Nanobody substitutions against RNA polymerase sigma factor sigV

The nanobody covers a mostly helical surface of sigV from Bacillota, where a tryptophan and several aliphatic side chains form a hydrophobic patch bordered by glutamates and an arginine. All structures and binding effects described here are computed predictions, not experimental measurements.

Target sequence: MFLVKQAQRGDADAFVALIEKYKMDLYKVAKAYLKNEEDVADVMQETTLSAWEHLGELKKAAYFKTWLTRILINNCNNVLRERKRCIATKDFSMQGEEPQAKTDAEFYEMLSCLPEKYKHIFLLYYGQGFRTREIAEILDLSENTVKSRLRRGRESLKSQLIL

Starting nanobody: EVQVVESGGGLVQPGGSLRLSCAASGFTFSFSRAMIGWYRQAPGNQHERVAIINGGGSTDYPDSVKGRFTISRDNAKNTGYLQMNSLKSEDTAVYYCATFVITLNLKGVEYWGQGTQVTVSS

The predicted pose of the binder on its target:
Amino acid sequence: MFLVKQAQRGDADAFVALIEKYKMDLYKVAKAYLKNEEDVADVMQETTLSAWEHLGELKKAAYFKTWLTRILINNCNNVLRERKRCIATKDFSMQGEEPQAKTDAEFYEMLSCLPEKYKHIFLLYYGQGFRTREIAEILDLSENTVKSRLRRGRESLKSQLIL
Amino acid sequence: EVQVVESGGGLVQPGGSLRLSCAASGFTFSFSRAMIGWYRQAPGNQHERVAIINGGGSTDYPDSVKGRFTISRDNAKNTGYLQMNSLKSEDTAVYYCATFVITLNLKGVEYWGQGTQVTVSS
């Protein structure tokens, strides 16, 4: 929390330390959106530089992770829009009664079984531990929409498991 | 090479105004990625931050200058400004412009000017 304040006052080393703290979380989100490792690296670099440029806009230090994740996802979406192909895949289904992640690999395989509109909600809620209100802010949705997509996503997984 | 040069310092009477400029050159990337700060140092004192502006235009000031000093930037001209109004004798100092940058290798780098003298005296 004090690192955010230090970085807002021009301490670039404090900012780098702050980014290192969240680097793995950002990577996991970017990897879920993009398949190409070069695109993931580019998005993480652009996210870091954009966050530095706009860090003064962050009103409360406690919201840094939510704010940073929103920047990352916007950058992922920009890459996806410039490419004419959808990167989402439905090649595999994970077996399970509920969204349970025994390992990171099993969790991300389960995500690939979801329609795209539920996939990102699950990633943020179950994979990153965000609350529904935070996810609403990150994805520019109403909180009711986030809750509804969580429910429908669970129903979608149960439907695939019955098959 | 990146260079930062201040200008606009001088002698002024109490209550007067000065406008400092901070011209930056040699950046190989957008100037908007640089945070600009103005600092001052009076004899016998440590550096005091007097203004910060982020690339996106958000500003911060200590209470000692709030309401009297205004930092601004023109990213197209790679220039920062400090408008100093209602100057007091305690504002007498060498004023430094600094730029704070994150490189493409994600390292923090600071570029400082040589300073410009501001003297407020009757």

Numbering is sequential along each chain rather than by an antibody scheme, and residues belong to the binder unless marked as the target's. Initially, CDR3 lies across the hydrophobic patch around target W52, while CDR1 and CDR2 hydrogen-bond to target E53. Each variant is made from the parent sequence, meaning the best design so far, and compared with it.

1. R33W, in CDR1, lowers predicted affinity. The arginine rests against target L49 and makes a backbone hydrogen bond with target W52. The variant has no reliable modelled pose, so the cause is uncertain, though a rigid indole may fit here less well than a flexible, charged chain.

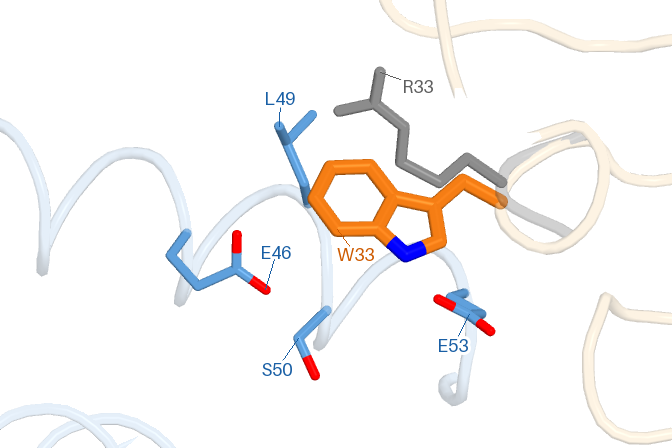
R33W overlaid on the parent pose near target E46, L49 and E53, with the old side chain gray, the new one orange and target residues blue. Only one of the repeated predictions is pictured each time, with dashes for its possible hydrogen bonds; some don't hold up in repeat predictions, and the text doesn't count them.

2. With I102W, in CDR3, predicted affinity is lower. The isoleucine sits among target A12, F15, L49 and W52, a nonpolar cluster suited to a branched aliphatic group. Tryptophan is plausibly too large for the space, but the variant cannot be placed with confidence.

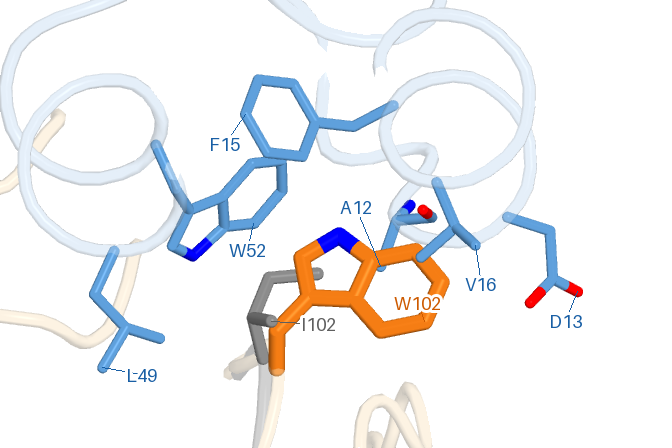
I102W on the parent pose, with target A12, F15, L49 and W52.

3. G55Y, in CDR2, gives lower predicted affinity. The glycine backbone hydrogen-bonds to the backbone of target E53. No dependable pose emerges for tyrosine, whose bulk or narrower range of backbone angles could disturb the loop.

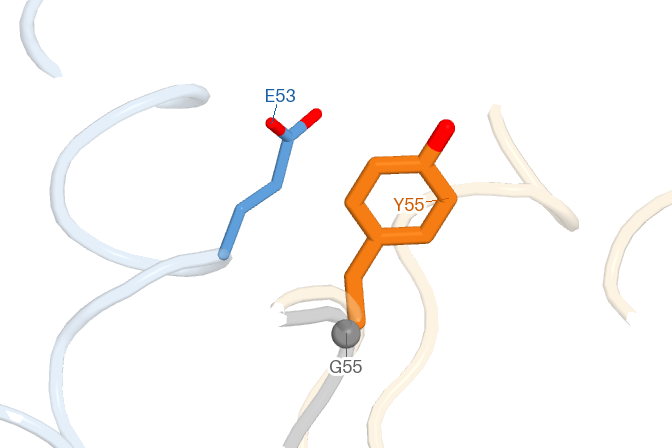
G55Y beside target E53.

4. R33W, G56Y and L106Y, one in each CDR, together lower predicted affinity. Besides the R33 contacts, the parent has a main-chain hydrogen bond from G56 to target E53, and L106 against target T48. The new contacts are unresolved. Because R33W is unfavorable alone, neither tyrosine can be judged separately.

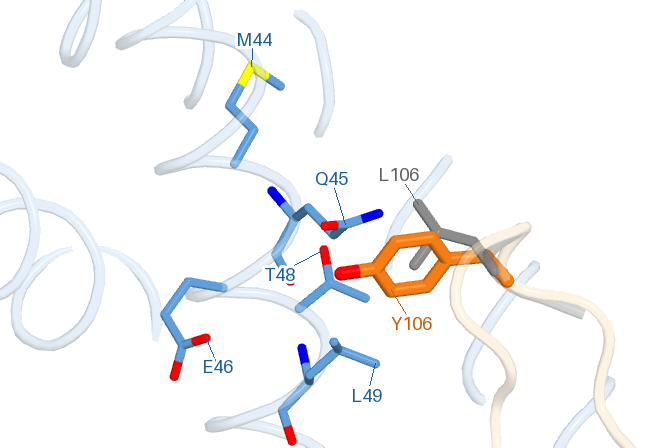
L106Y on the parent pose, near target Q45, T48 and L49.

5. For the CDR3 variant V101I, I102Y and G108A, predicted affinity is lower. V101 and G108 only graze the target, whereas I102 sits in the hydrophobic cluster. An oversized ring at 102 would agree with variant 2, but three substitutions and an uncertain pose leave the cause open.

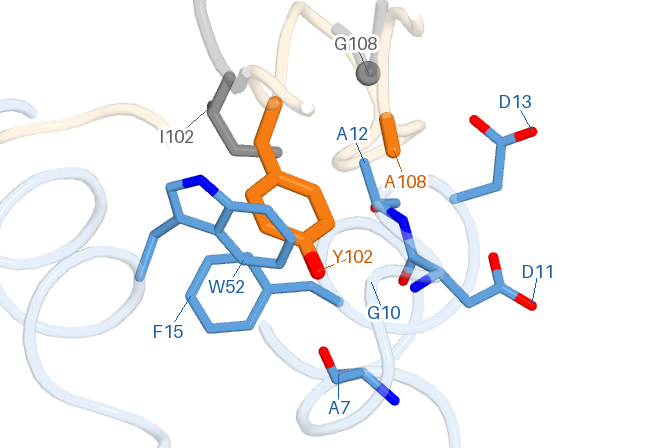
I102Y and G108A on the parent pose, with target A12, D13, F15 and W52.

6. N54T, in CDR2, makes predicted affinity much higher. Asparagine brushes the target stretch from E53 to E57, while threonine lightly touches only target E53 and G56. Binder G55 also loses its backbone hydrogen bond to target E53. These contacts do not explain the gain; perhaps the compact, branched side chain favors a better loop shape. This variant becomes the parent sequence.

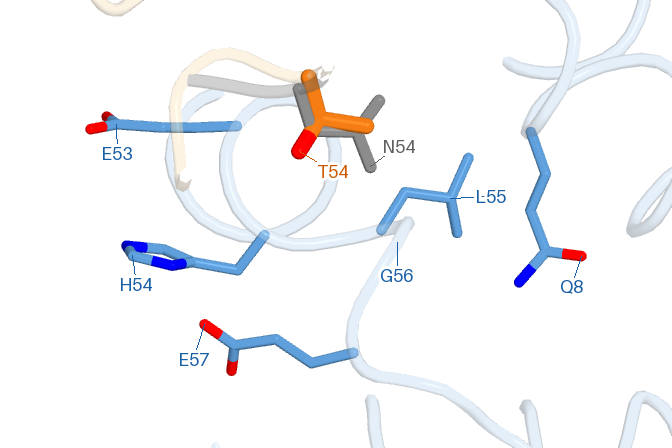
N54T with target Q8 and E53 through E57.

7. S32N, in CDR1, leaves predicted affinity essentially unchanged. Both side chains can donate a hydrogen bond, and both form one with target E53. Asparagine adds packing against that glutamate without evident benefit, so the parent keeps serine.

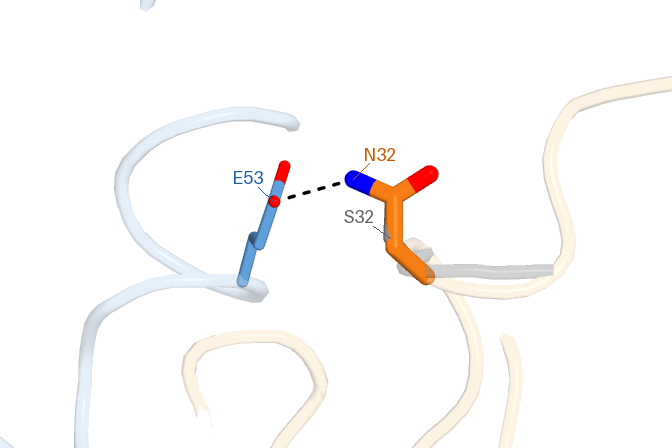
S32N beside target E53.

8. Combining M35F in CDR1 with I52L and S58Y in CDR2 yields about the same predicted affinity. Position 35 stays against target W52 while trading target Q8 for G10. Positions 52 and 58 still meet target R9 and G56, respectively, and R33 gains packing against target E53. Largely preserved contacts may explain the tolerance. None of these substitutions is kept.

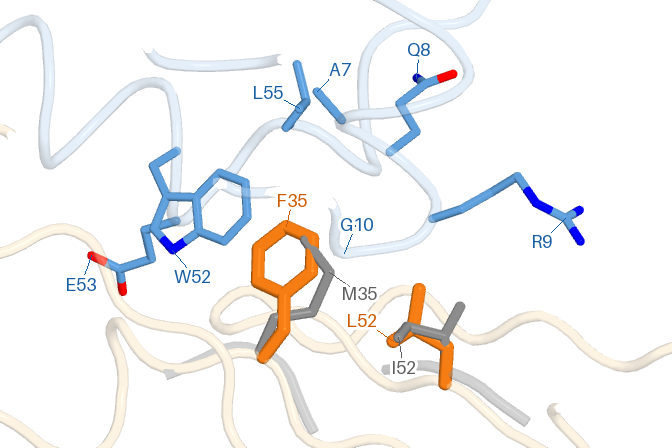
M35F and I52L near target Q8, R9, G10 and W52.

9. With T54Q, predicted affinity is much lower. Where threonine makes only glancing contact, glutamine hydrogen-bonds to the backbone of target L55 and G56 and leans on that leucine. Elsewhere, M35, framework R49 and F100 lose their packing against target Q8, R9 and W52, respectively. The longer side chain seems to gain local contacts at the expense of the wider fit.

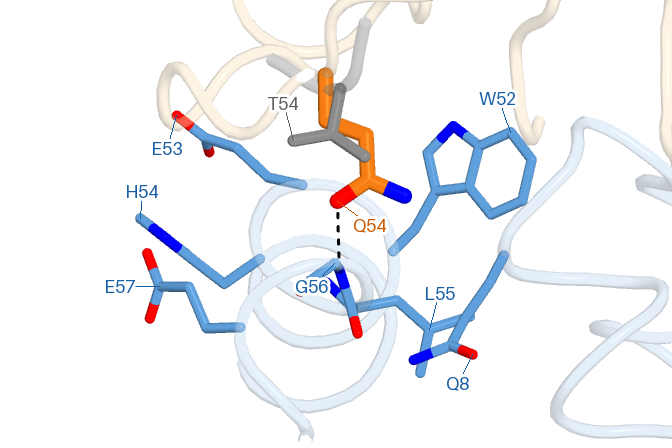
T54Q with target Q8, W52, L55 and G56.

10. R33S and M35R in CDR1, with L104I in CDR3, sharply lower predicted affinity. In the parent, R33 and M35 both engage target W52, and L104 makes a backbone hydrogen bond with target Q45. The variant yields no trustworthy pose. Shortening residue 33 or placing a charge at 35 could be costly, but neither effect is isolated.

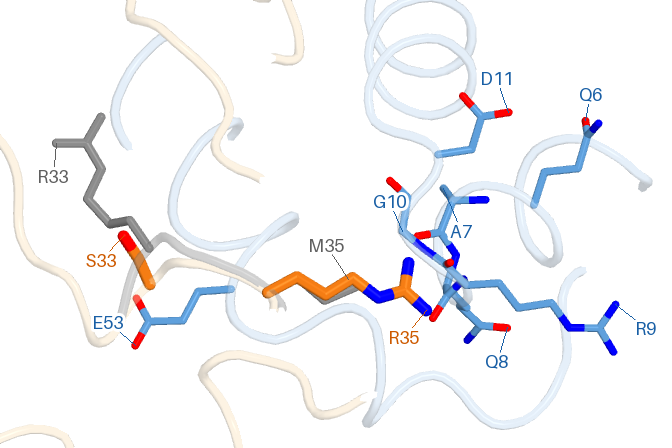
M35R and R33S on the parent pose, near target Q8, R9, G10 and E53.

11. The CDR3 substitutions F100S, I102L and L104A give far lower predicted affinity. The parent's F100 covers target G10 and W52, I102 occupies the adjoining cluster, and L104 reaches target Q45. Loss of nonpolar surface is a reasonable explanation, although the variant's placement is too uncertain to confirm it.

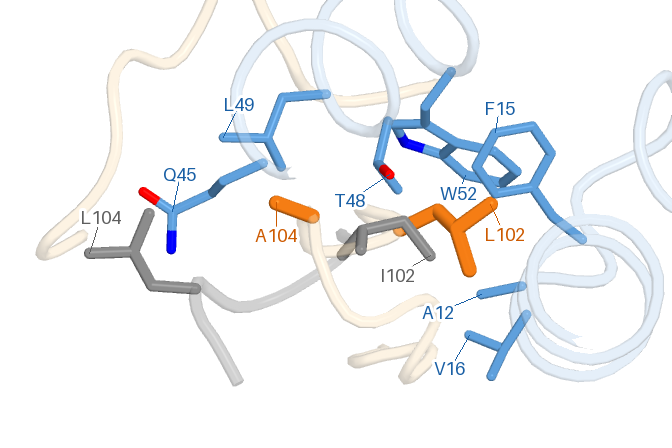
I102L and L104A on the parent pose, with target F15, Q45, L49 and W52.

12. With G56K and D60S in CDR2 and G108F in CDR3, predicted affinity is much lower. The nanobody adopts a different pose. Residue 56 exchanges its backbone bond to target E53 for packing against target D42, and residue 60 moves from target R9 toward target L49 and E53. F108 lies against target V16 and I19, with a backbone hydrogen bond to target E20. These contacts apparently fail to compensate for the original arrangement.

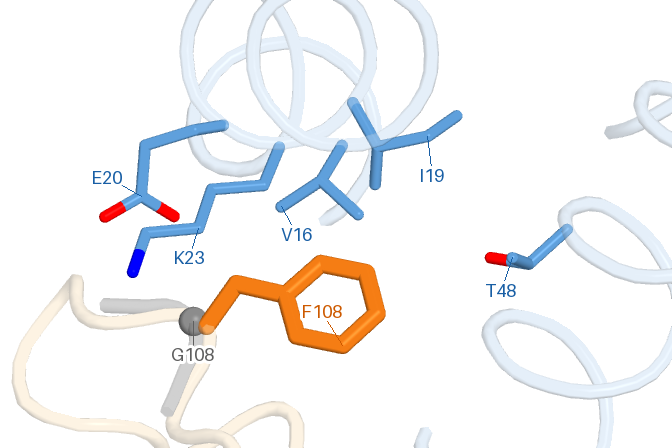
G108F near target V16, I19 and E20, with the parent overlaid on the variant's pose.

13. S32N in CDR1, with F100I and E110Q in CDR3, gives higher predicted affinity. N32 keeps the hydrogen bond to target E53 and adds packing. I100 still covers target G10 and W52 and gains a backbone hydrogen bond to the latter, while Q110 newly grazes target G10. L106 shifts from target T48 onto target V16, I19 and E20, a more hydrophobic setting that may suit leucine. Meanwhile, R33 loses its backbone bond to target W52, and M35 its packing against target Q8. S32N alone is neutral, suggesting that the gain involves a CDR3 substitution or the combination. All three enter the parent sequence.

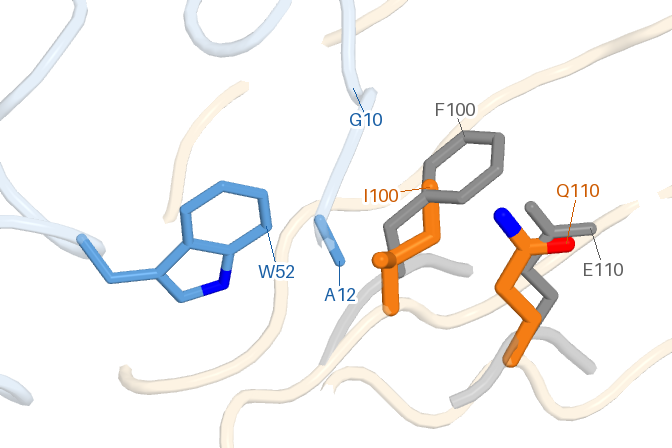
F100I and E110Q with target G10, A12 and W52.

14. N32R in CDR1, with T54H and G55H in CDR2, makes predicted affinity far lower. Residue 32 loses its hold on target E53, which H55 now hydrogen-bonds. H54 bonds to the backbone of target Q8 and G56. Some contacts appear elsewhere, but binder G56 and I100 lose their backbone bonds to target E53 and W52, respectively. As in variant 9, a larger residue at 54 may disturb the fit, though it is not isolated here.

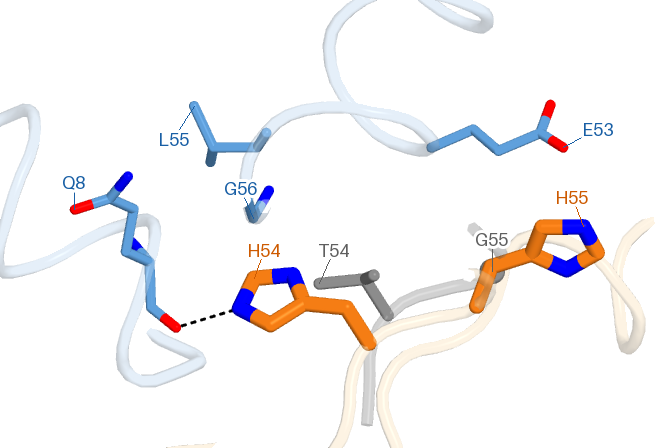
T54H and G55H with target Q8, E53, L55 and G56.

15. M35S, in CDR1, lowers predicted affinity. Methionine spans target G10 and W52, whereas serine reaches only the tryptophan. N32 and L104 also lose packing against target E53 and Q45, respectively. A small polar side chain probably leaves this nonpolar space underfilled.

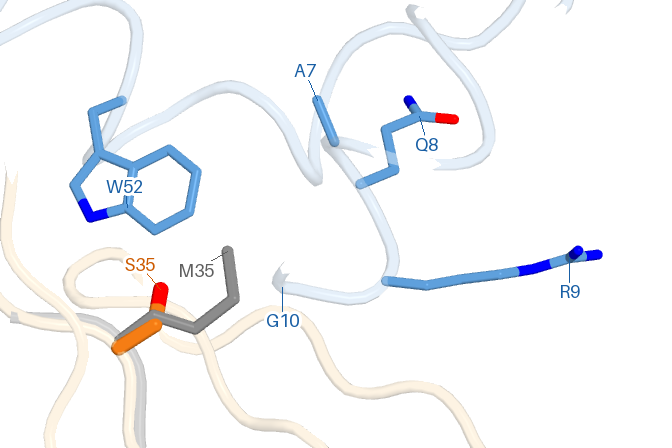
M35S near target Q8, G10 and W52.

16. After S58I, in CDR2, predicted affinity is about the same. Isoleucine keeps serine's contact with target G56 and extends to target E57, a charged residue that probably offers little to a nonpolar group. The parent sequence is retained.

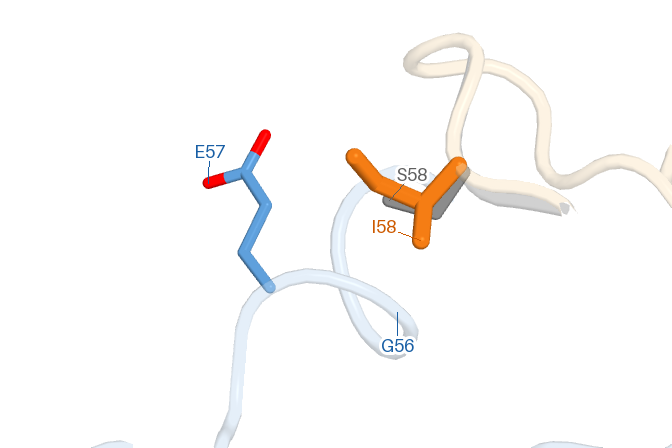
S58I beside target G56 and E57.

The best design overall is variant 13, carrying S32N, N54T, F100I and E110Q. Its predicted affinity is much higher than that of the starting nanobody, and its interface is modelled with moderate confidence.

Final sequence: EVQVVESGGGLVQPGGSLRLSCAASGFTFSFNRAMIGWYRQAPGNQHERVAIITGGGSTDYPDSVKGRFTISRDNAKNTGYLQMNSLKSEDTAVYYCATIVITLNLKGVQYWGQGTQVTVSS

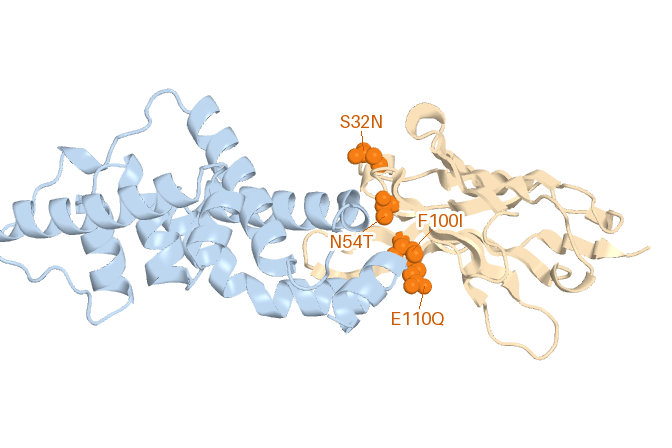
The final complex, with the target pale blue, the binder pale orange and the side chains changed from the start as orange spheres.

The predictions favor nonpolar coverage around target W52: methionine or possibly phenylalanine at binder position 35, and isoleucines at 100 and 102, with L106 reaching target V16 and I19. Polar partners surround this core. N32 and the backbone of binder G56 hydrogen-bond to target E53, R33 forms salt bridges with target E46 and E53, and D60 pairs with target R9. Compact threonine at 54 gives the clearest single gain, while position 58 tolerates larger residues.

The predictions disfavor tryptophan at 33 or 102, tyrosine at 55, serine at 35 and longer side chains at 54, even when these add hydrogen bonds. New contacts are best judged by whether the existing fit around target W52 and E53 survives them.